The target is a DUF6869 domain-containing protein from Arenicella xantha, possibly a single domain of it.

Target sequence: MAYAEGVEHDPSNEAIQEFIDVTYDEPEISWKAILEIMSRGPNERVIGALSAGPLEDIIHYHGDAFIERIEEQARNDPSFRHLLGGVWRGGSIEIWNRVIKARNYKSW

Starting nanobody sequence, with both chains numbered sequentially rather than by an antibody scheme: QVQLVEYGGGSVQAGGYLRLSCVASGSISIILPAGWYRQAPGKERELVASITFTGITDYADSVKGRFTISRDNAKNTVYLQMNSLKPEDTAVYYCAARTLENPVRLYWGQGTQVTVSS

The predicted pose of the binder on its target:
């Protein structure tokens, strides 16, 4: 997953866009990549890039397919709840309301 | 150090138009999500429009169909096109954004005055 390594090591406009492009077509791959990067304890720049890029794309365009997994991950993983805090409002209202509940109504 | 600077404010007659821009300083200051807020005298600051890194937009009901937010990531710039301006749009307009420099921090510009006269 070369595109994911670009964001993890040196996030830039191009690196984030490449990750987003893959996420739009291959959200299952991107979901695994987000979780793997988060497990490595990334710095705040990487967290910002993941939140504003691929995670937001999953929520806004693939929310129906991922919302239960998002809720489960947020219940079990405080770092993932923190990551959700950077996702901006969007997508369907039903999915968005579930996301803000999953992050305990906290944003950064 | 990240700084946001607004341009394009001014005075215009009702029915007119203005285009605001917000530029992030520094070549490493990549804008993530951004928004335009406004504050009229004696009122609370309100969100007018927002845009994500990927270009997903949202608007306050009072400006839908009249205002358009856009961005040019290569220039680290966010725009607000304001059409069909009304006296009630009179306010100081602020750009706010998160950047990769410190993404947990919301950065604010100093604001630019927009005055719409009847």
């Amino acid at each position: 997953m070369a595109y994911a390594e670009g964001v993890e090591h040196d996030p830039s406009n191009e690196a984030i866009q490449e990750f987003i492009d893959v996420t739009y077509d291959e959200p299952e791959i991107s979901w695994k990549a987000i979780l793997e990067i988060m497990s490595r304890g990334p710095n705040e720049r990487v967290i910002g890039a993941l939140s504003a890029g691929p995670l937001e794309d999953i929520i806004h365009y693939h929310g129906d397919a991922f919302i239960e997994r998002i809720e489960e991950q947020a219940r079990n993983d405080p770092s993932f709840r923190h990551l959700l805090g950077g996702v901006w409002r969007g997508g369907s209202i039903e999915i968005w309301n579930r996301v803000i509940k999953a992050r305990n109504y906290k944003s950064w | 150090q990240v700084q946001l600077v607004e341009y394009g404010g001014g005075s215009v007659q009702a029915g007119g138009y203005l285009r605001l821009s917000c530029v992030a300083s520094g070549s490493i200051s990549i804008i993530l999500p951004a928004g335009w807020y406004r504050q009229a005298p004696g009122k609370e600051r309100e969100l007018v429009a927002s845009i994500t890194f990927t270009g997903i937009t949202d608007y306050a009901d009072s400006v839908k169909g009249r205002f358009t937010i856009s961005r040019d990531n290569a220039k680290n710039t966010v725009y607000l096109q304001m059409n069909s301006l009304k006296p009630e749009d009179t306010a100081v307009y602020y750009c706010a954004a998160r950047t990769l420099e410190n993404p947990v921090r919301l950065y604010w510009g100093q604001g630019t005055q927009v005055t719409v006269s009847s």

Every effect reported here rests on a computed assessment of a predicted interface, so neither structures nor outcomes are measured.

Round 1 combines P to L at position 33 in the binder's CDR1, T to V at position 52 in CDR2 and P to N at position 103 in CDR3. In the parent, the best design so far, P33 touches target W88, T52 touches target E56, and P103 lies against target E44, G48 and W108. The combination is predicted to be very harmful and is dropped. The variant cannot be placed reliably on the target, and no single substitution can be blamed.

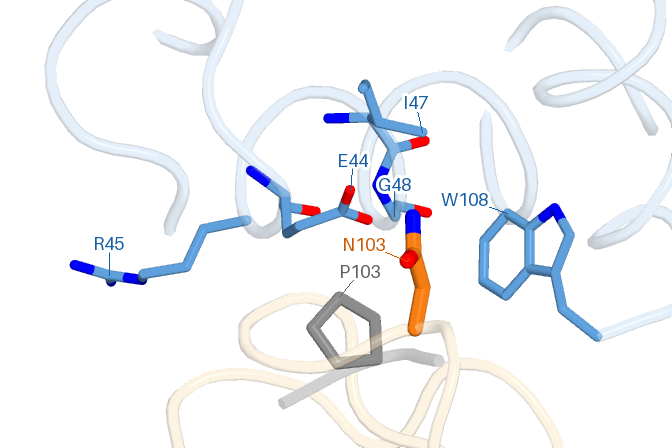
P to N at position 103 near target E44, G48 and W108, with the old side chain in gray, the new one in orange and target residues in blue. These views use one predicted model apiece and draw its polar contacts as dashes; the description keeps to bonds found in a majority of the models.

Round 2 changes only P to R at position 103, again beside target E44, G48 and W108. The calculation strongly disfavors it, and the parent stays. No dependable binding mode emerges. Proline may brace CDR3 and fit close to the helix at target G48 in a way that a long, flexible arginine cannot.

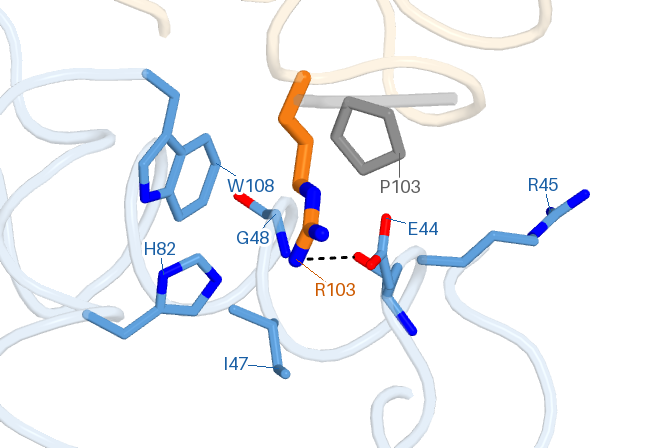
P to R at position 103 near target E44, R45, G48 and W108.

Round 3 brings L to F at position 32 and A to M at position 34, both in CDR1, with R to Y at position 98 in CDR3. Binder L32 rests on target G48 and A52, A34 grazes target W88, and R98 contacts target W108 and hydrogen-bonds to its backbone. The set is predicted to destabilize the complex severely and is discarded. The binder's placement becomes uncertain, perhaps through crowding, though the three effects cannot be separated.

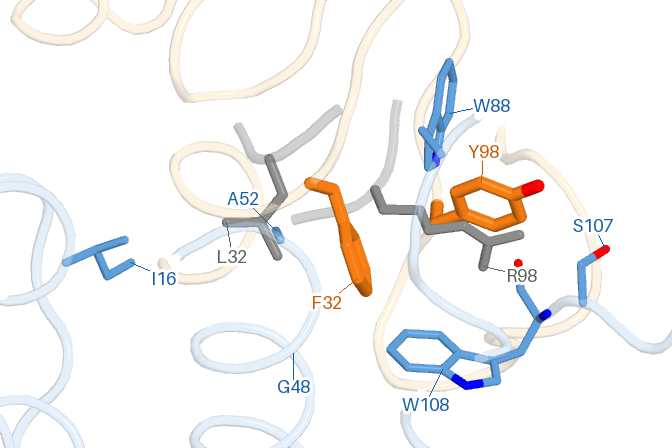
L to F at position 32 and R to Y at position 98 near target G48, A52, W88 and W108.

Round 4 tests T to R at position 52, where threonine touches target E56. It is predicted to be harmless but offers no advantage, so the parent is kept. The arginine forms a salt bridge with target E56, touches W88 and hydrogen-bonds to the backbone of R89, while binder F53 gains contact with target Q17. However, binder D58 loses its salt bridge to target R89, and the gains and loss may cancel.

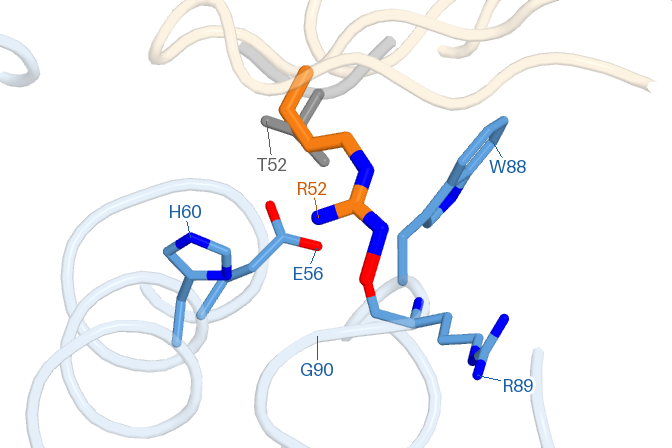
T to R at position 52 near target E56, W88 and R89.

Round 5 makes L to Q at position 32, P to Q at position 33 and R to K at position 98. The original residues meet target G48 and A52, W88, and W108, respectively. These substitutions are expected to hurt badly and are not retained. No convincing complex results. Polar glutamines may suit these largely nonpolar contacts poorly, but the lysine could also contribute.

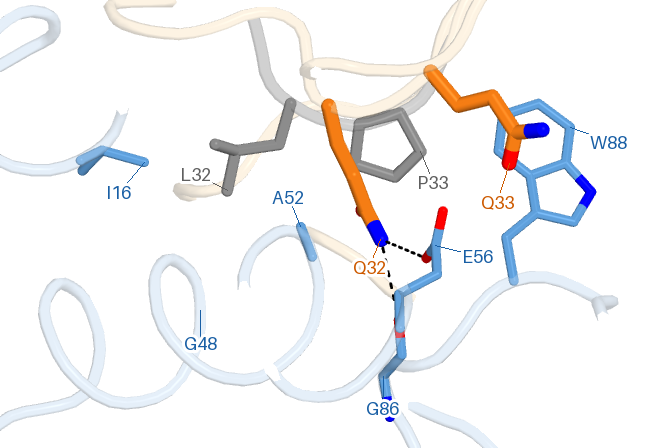
L to Q at position 32 and P to Q at position 33 near target G48, A52 and W88.

Round 6 introduces F to Y at position 53 in CDR2, whose ring lies against target N13, I16 and I20. The calculation favors the change, and this variant becomes the parent. Tyrosine keeps the contacts with target I16 and I20, adds A52 and hydrogen-bonds to N13. An aromatic ring with a hydroxyl probably suits a helix face that mixes hydrophobic and polar groups.

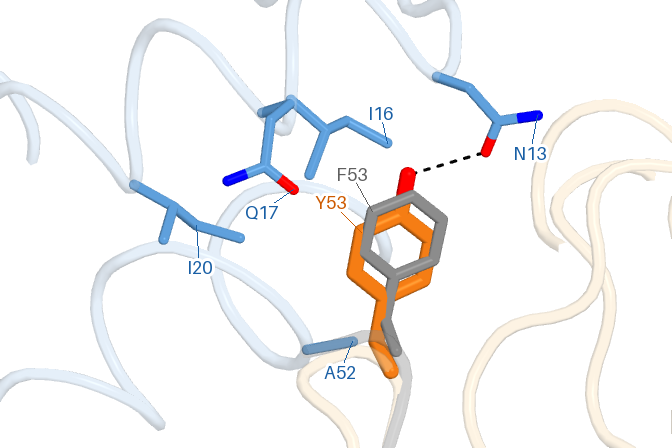
F to Y at position 53 near target N13, I16, I20 and A52.

Round 7 tries S to K at position 50, a CDR2 residue touching target W88. A large destabilization of the complex is predicted, and the serine stays. Lysine still touches the same tryptophan, so the contacts do not explain the result.

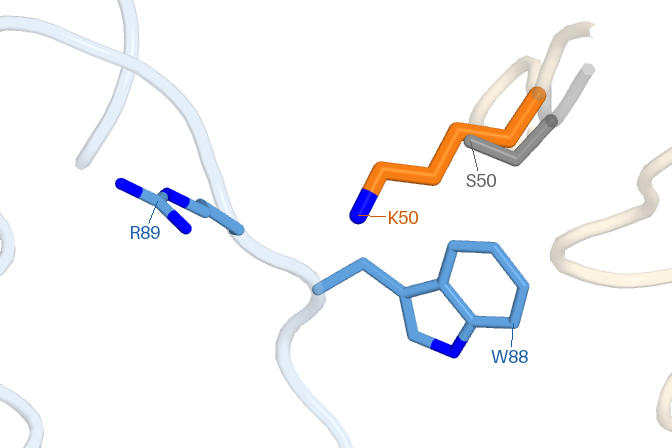
S to K at position 50 near target W88 and R89.

In round 8 the substitution is L to Y at position 32, over target G48 and A52. It is strongly disfavored by the calculation and set aside. The binder has no well-defined position. Glycine and alanine leave this stretch of helix shallow, and a rigid ring may be too bulky to sit where leucine does.

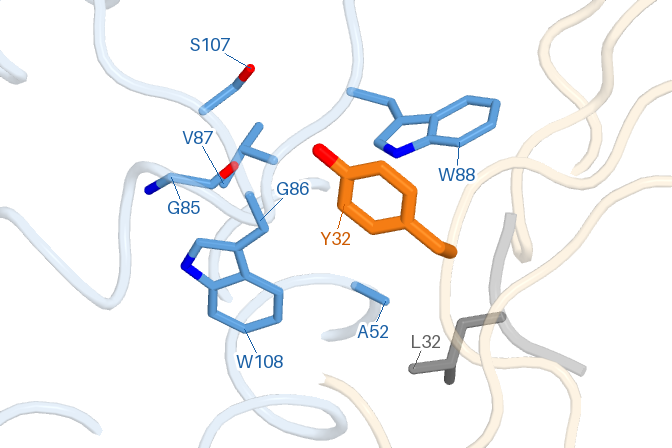
L to Y at position 32 near target A52, G86, W88 and W108.

Round 9 examines I to H at position 30 in CDR1, which contacts target S12 and N13. This is expected to hurt greatly, and isoleucine is retained. With no trustworthy arrangement of the two chains, the cause is unclear, although a polar ring may reproduce isoleucine's shape poorly.

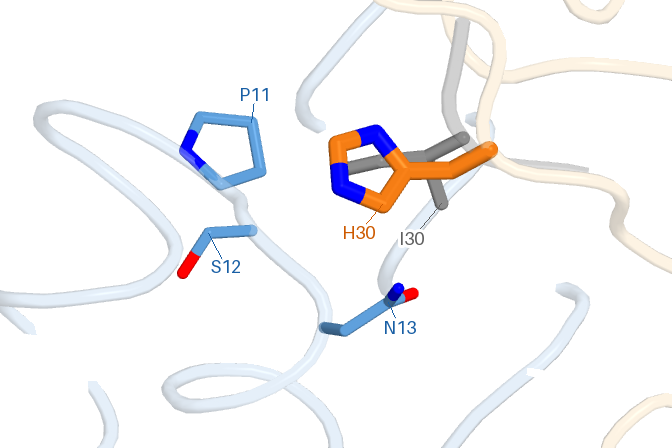
I to H at position 30 near target P11, S12 and N13.

Round 10 joins L to I at position 32, T to E at position 52 and R to K at position 98. The parent residues touch target G48 and A52, E56, and W108, respectively. Together the changes are predicted to be very harmful, and none is kept. The docking is unresolved. Glutamate beside target E56 could be repelled, but this round does not isolate it.

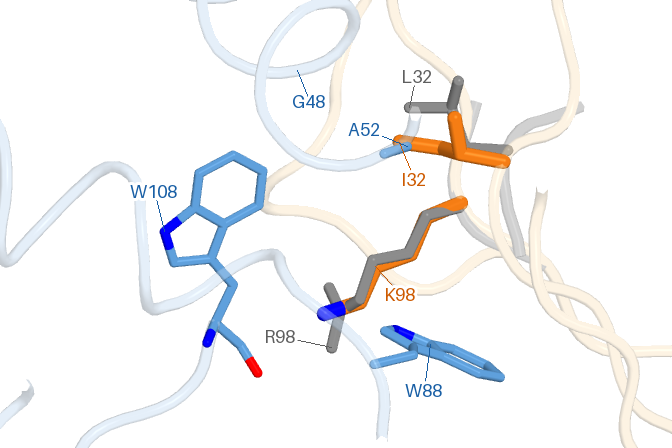
R to K at position 98 and L to I at position 32 near target G48, A52, W88 and W108.

Round 11 makes A to I at position 34, where alanine only brushes target W88. The calculation weighs heavily against it, leaving the parent unchanged. The variant finds no reliable fit. Since methionine here was also part of a strongly disfavored variant, there may be little room at this position, possibly within the nanobody itself.

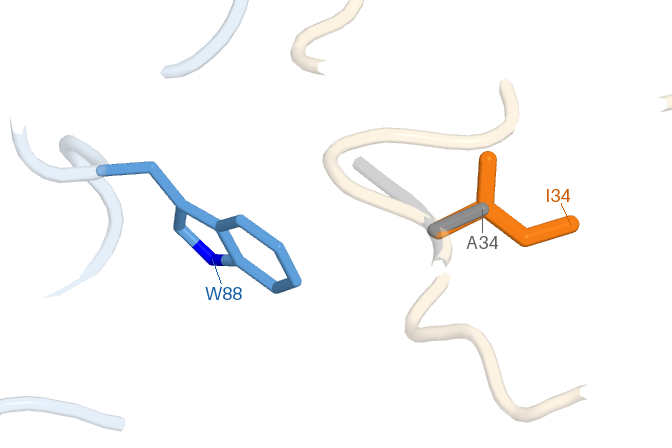
A to I at position 34 near target W88.

Round 12 combines P to D at position 33, T to G at position 54 in CDR2 and R to I at position 105 in CDR3. Binder P33 touches target W88, T54 touches target I20, and R105 has no persistent partner on the target. The combination is predicted to stabilize the complex, and all three substitutions enter the parent.

The binder shifts on the target. Its D33 touches target W88 and E56, despite sharing the latter's negative charge, the backbone of G54 hydrogen-bonds to target D57, and I105 still makes no lasting contact. Binder T52 gains a hydrogen bond to target D57 and contact with H60, and Y53 trades its hydrogen bond to target N13 for one to Q17. Binder I30 leaves target S12, and L32 leaves G48. The benefit plausibly comes from this new seating, but no one substitution can take the credit.

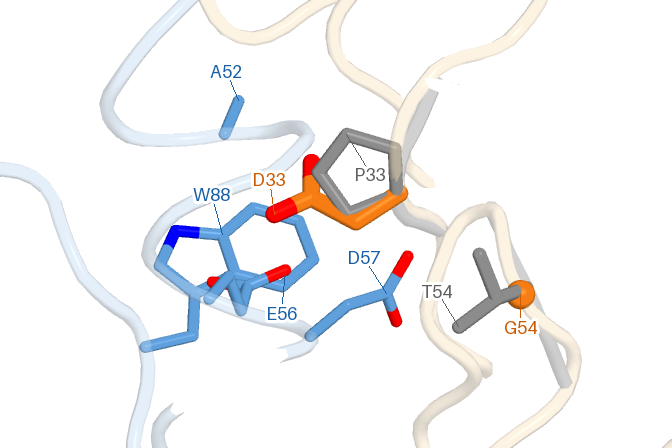
P to D at position 33 and T to G at position 54 near target E56, D57 and W88.

Round 13 applies G to W at position 54, R to S at position 98 and L to F at position 106 in CDR3. In the current parent, G54 bonds to target D57 and L106 touches target W88. Binder R98 now lies against target A52 and W88, forms a salt bridge with E56 and hydrogen-bonds to the backbone of G86. The set is expected to hurt severely and is abandoned. No credible complex is obtained. Losing the arginine's network is one possible cause, and the added bulk of two rings is another.

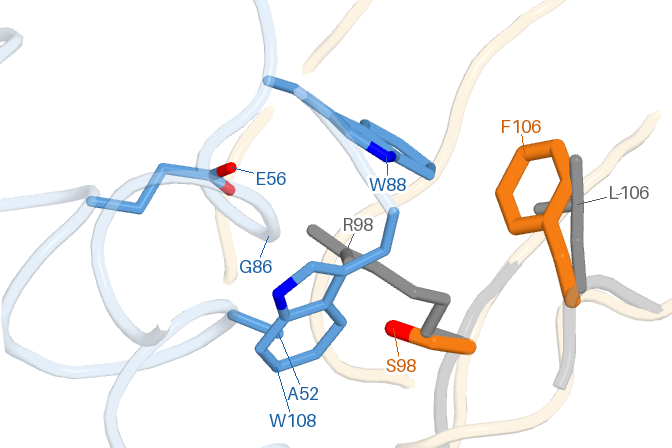
R to S at position 98 and L to F at position 106 near target E56, G86 and W88.

Round 14 tests L to G at position 100 in CDR3, where leucine touches target N13 and I16 and its backbone hydrogen-bonds to R45. The substitution is predicted to be harmful and is not adopted. Glycine only skims target P11, N13 and R45. Binder G54 gains a backbone hydrogen bond to target Y61, but Y53 loses one to target D21. Lost hydrophobic contact and a looser loop are likely explanations.

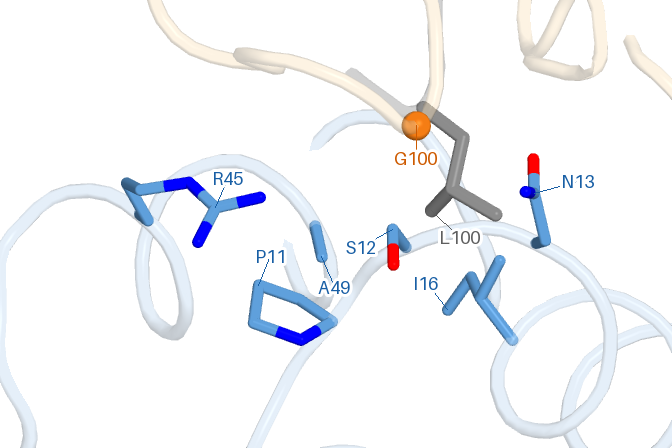
L to G at position 100 near target P11, N13, I16 and R45.

Round 15 makes V to P at position 104, a CDR3 residue resting against target E44. The calculation disfavors it, so valine remains. Proline keeps the same contact, and the reason is not evident from the interface.

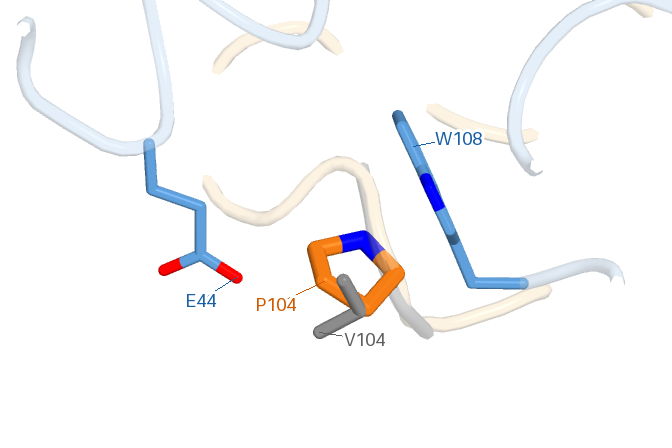
V to P at position 104 near target E44 and W108.

Round 16 tries D to G at position 33, where aspartate touches target W88 and sits near the like-charged E56. The change is predicted to destabilize the complex, and aspartate is kept. Glycine hardly reaches target W88, and the binder moves. Its I30 and L32 regain target S12 and G48, T52 loses target D57 and H60, and Y53 bonds to the backbone of target N13 instead of to Q17. This resembles the earlier seating, suggesting that D33 helps hold the newer one despite its charge.

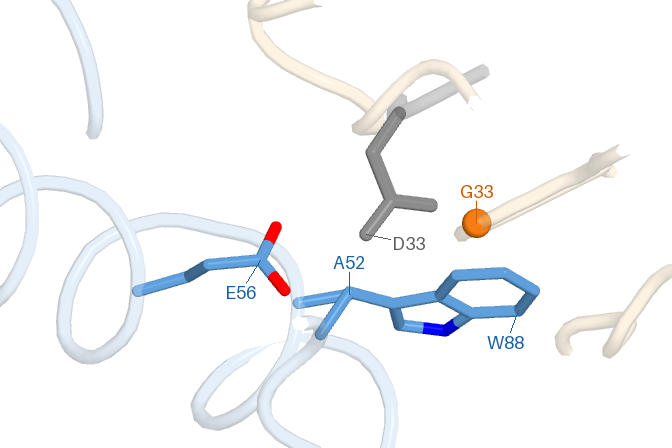
D to G at position 33 near target A52, E56 and W88.

Round 17 combines I to L at position 31 in CDR1, D to P at position 33 and L to I at position 100. Binder I31 has no consistent target contact, D33 touches target E56 and W88, and L100 meets target N13, I16 and R45. These changes are expected to hurt and are not carried forward. Binder L31 stays unengaged, P33 touches only target W88, and I100 lies against target P11 and R45. The binder again slides toward its earlier seating, and T52 and Y53 lose their bonds to target D57 and Q17. This fits a role for D33, although the other substitutions may contribute.

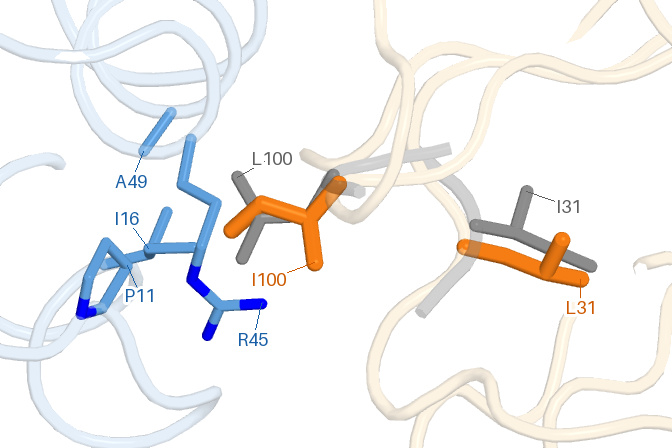
L to I at position 100 and I to L at position 31, shown with target P11, I16, R45 and A49.

Round 18 makes L to F at position 32 alone, where leucine now rests on target A52. It is predicted to be very harmful, and the parent stands. The binder cannot be positioned with any certainty. As with tyrosine, the ring probably fits this spot poorly, even without a hydroxyl.

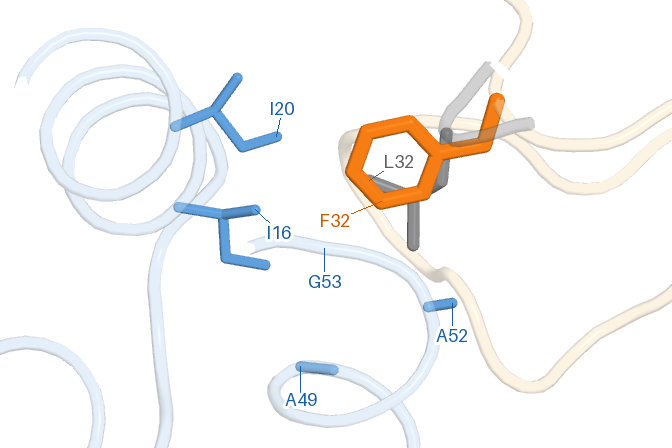
L to F at position 32 near target A49, A52 and G53.

Round 19 introduces G to A at position 54, whose backbone hydrogen-bonds to target D57. The substitution is predicted to be helpful and is carried forward. Alanine preserves that bond and adds contact with target Y24 and D57. Binder L100 gains contact with target Q17 but loses its backbone bond to R45, and Y53 loses its bond to Q17. The methyl group probably fills a small space without displacing the backbone.

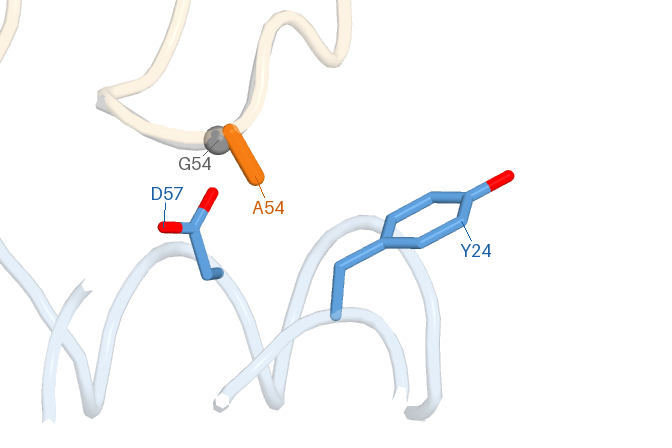
G to A at position 54 near target Y24 and D57.

This variant is the best overall, and the calculation strongly favors it over the start, with a confidently predicted interface. It carries P to D at position 33, F to Y at position 53, T to A at position 54 and R to I at position 105.

Final sequence: QVQLVEYGGGSVQAGGYLRLSCVASGSISIILDAGWYRQAPGKERELVASITYAGITDYADSVKGRFTISRDNAKNTVYLQMNSLKPEDTAVYYCAARTLENPVILYWGQGTQVTVSS

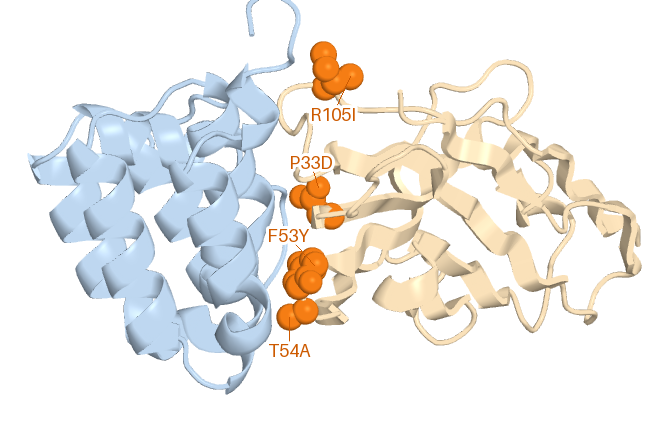
The whole final complex, with the target in pale blue, the binder in pale orange and side chains that differ from the start as orange spheres.

The predictions favor a binder that covers the target's helices with closely fitting side chains and anchors them with polar bonds. In CDR2, tyrosine at position 53 lies against target I20 and hydrogen-bonds to D21. Both T52 and the backbone of a small residue at position 54, preferably alanine, bond to target D57, while I56 covers target H60 and Y61. In CDR1, the calculation prefers isoleucine at position 30, by target Q17, and leucine at position 32, over target A49 and A52. It also prefers aspartate to glycine at position 33, despite the nearby target E56.

In CDR3, R98 pairs with target E56, bonds to the backbone of G86 and joins L106 against target W88, although neither was varied alone. The predictions favor leucine at position 100 against target I16 and Q17, proline at position 103 against target R45, G48 and A49, and valine at position 104 beside target E44. They argue against aromatic rings at position 32, histidine at 30, added bulk at 34, lysine at 50, glycine at 100, arginine at 103 and proline at 104.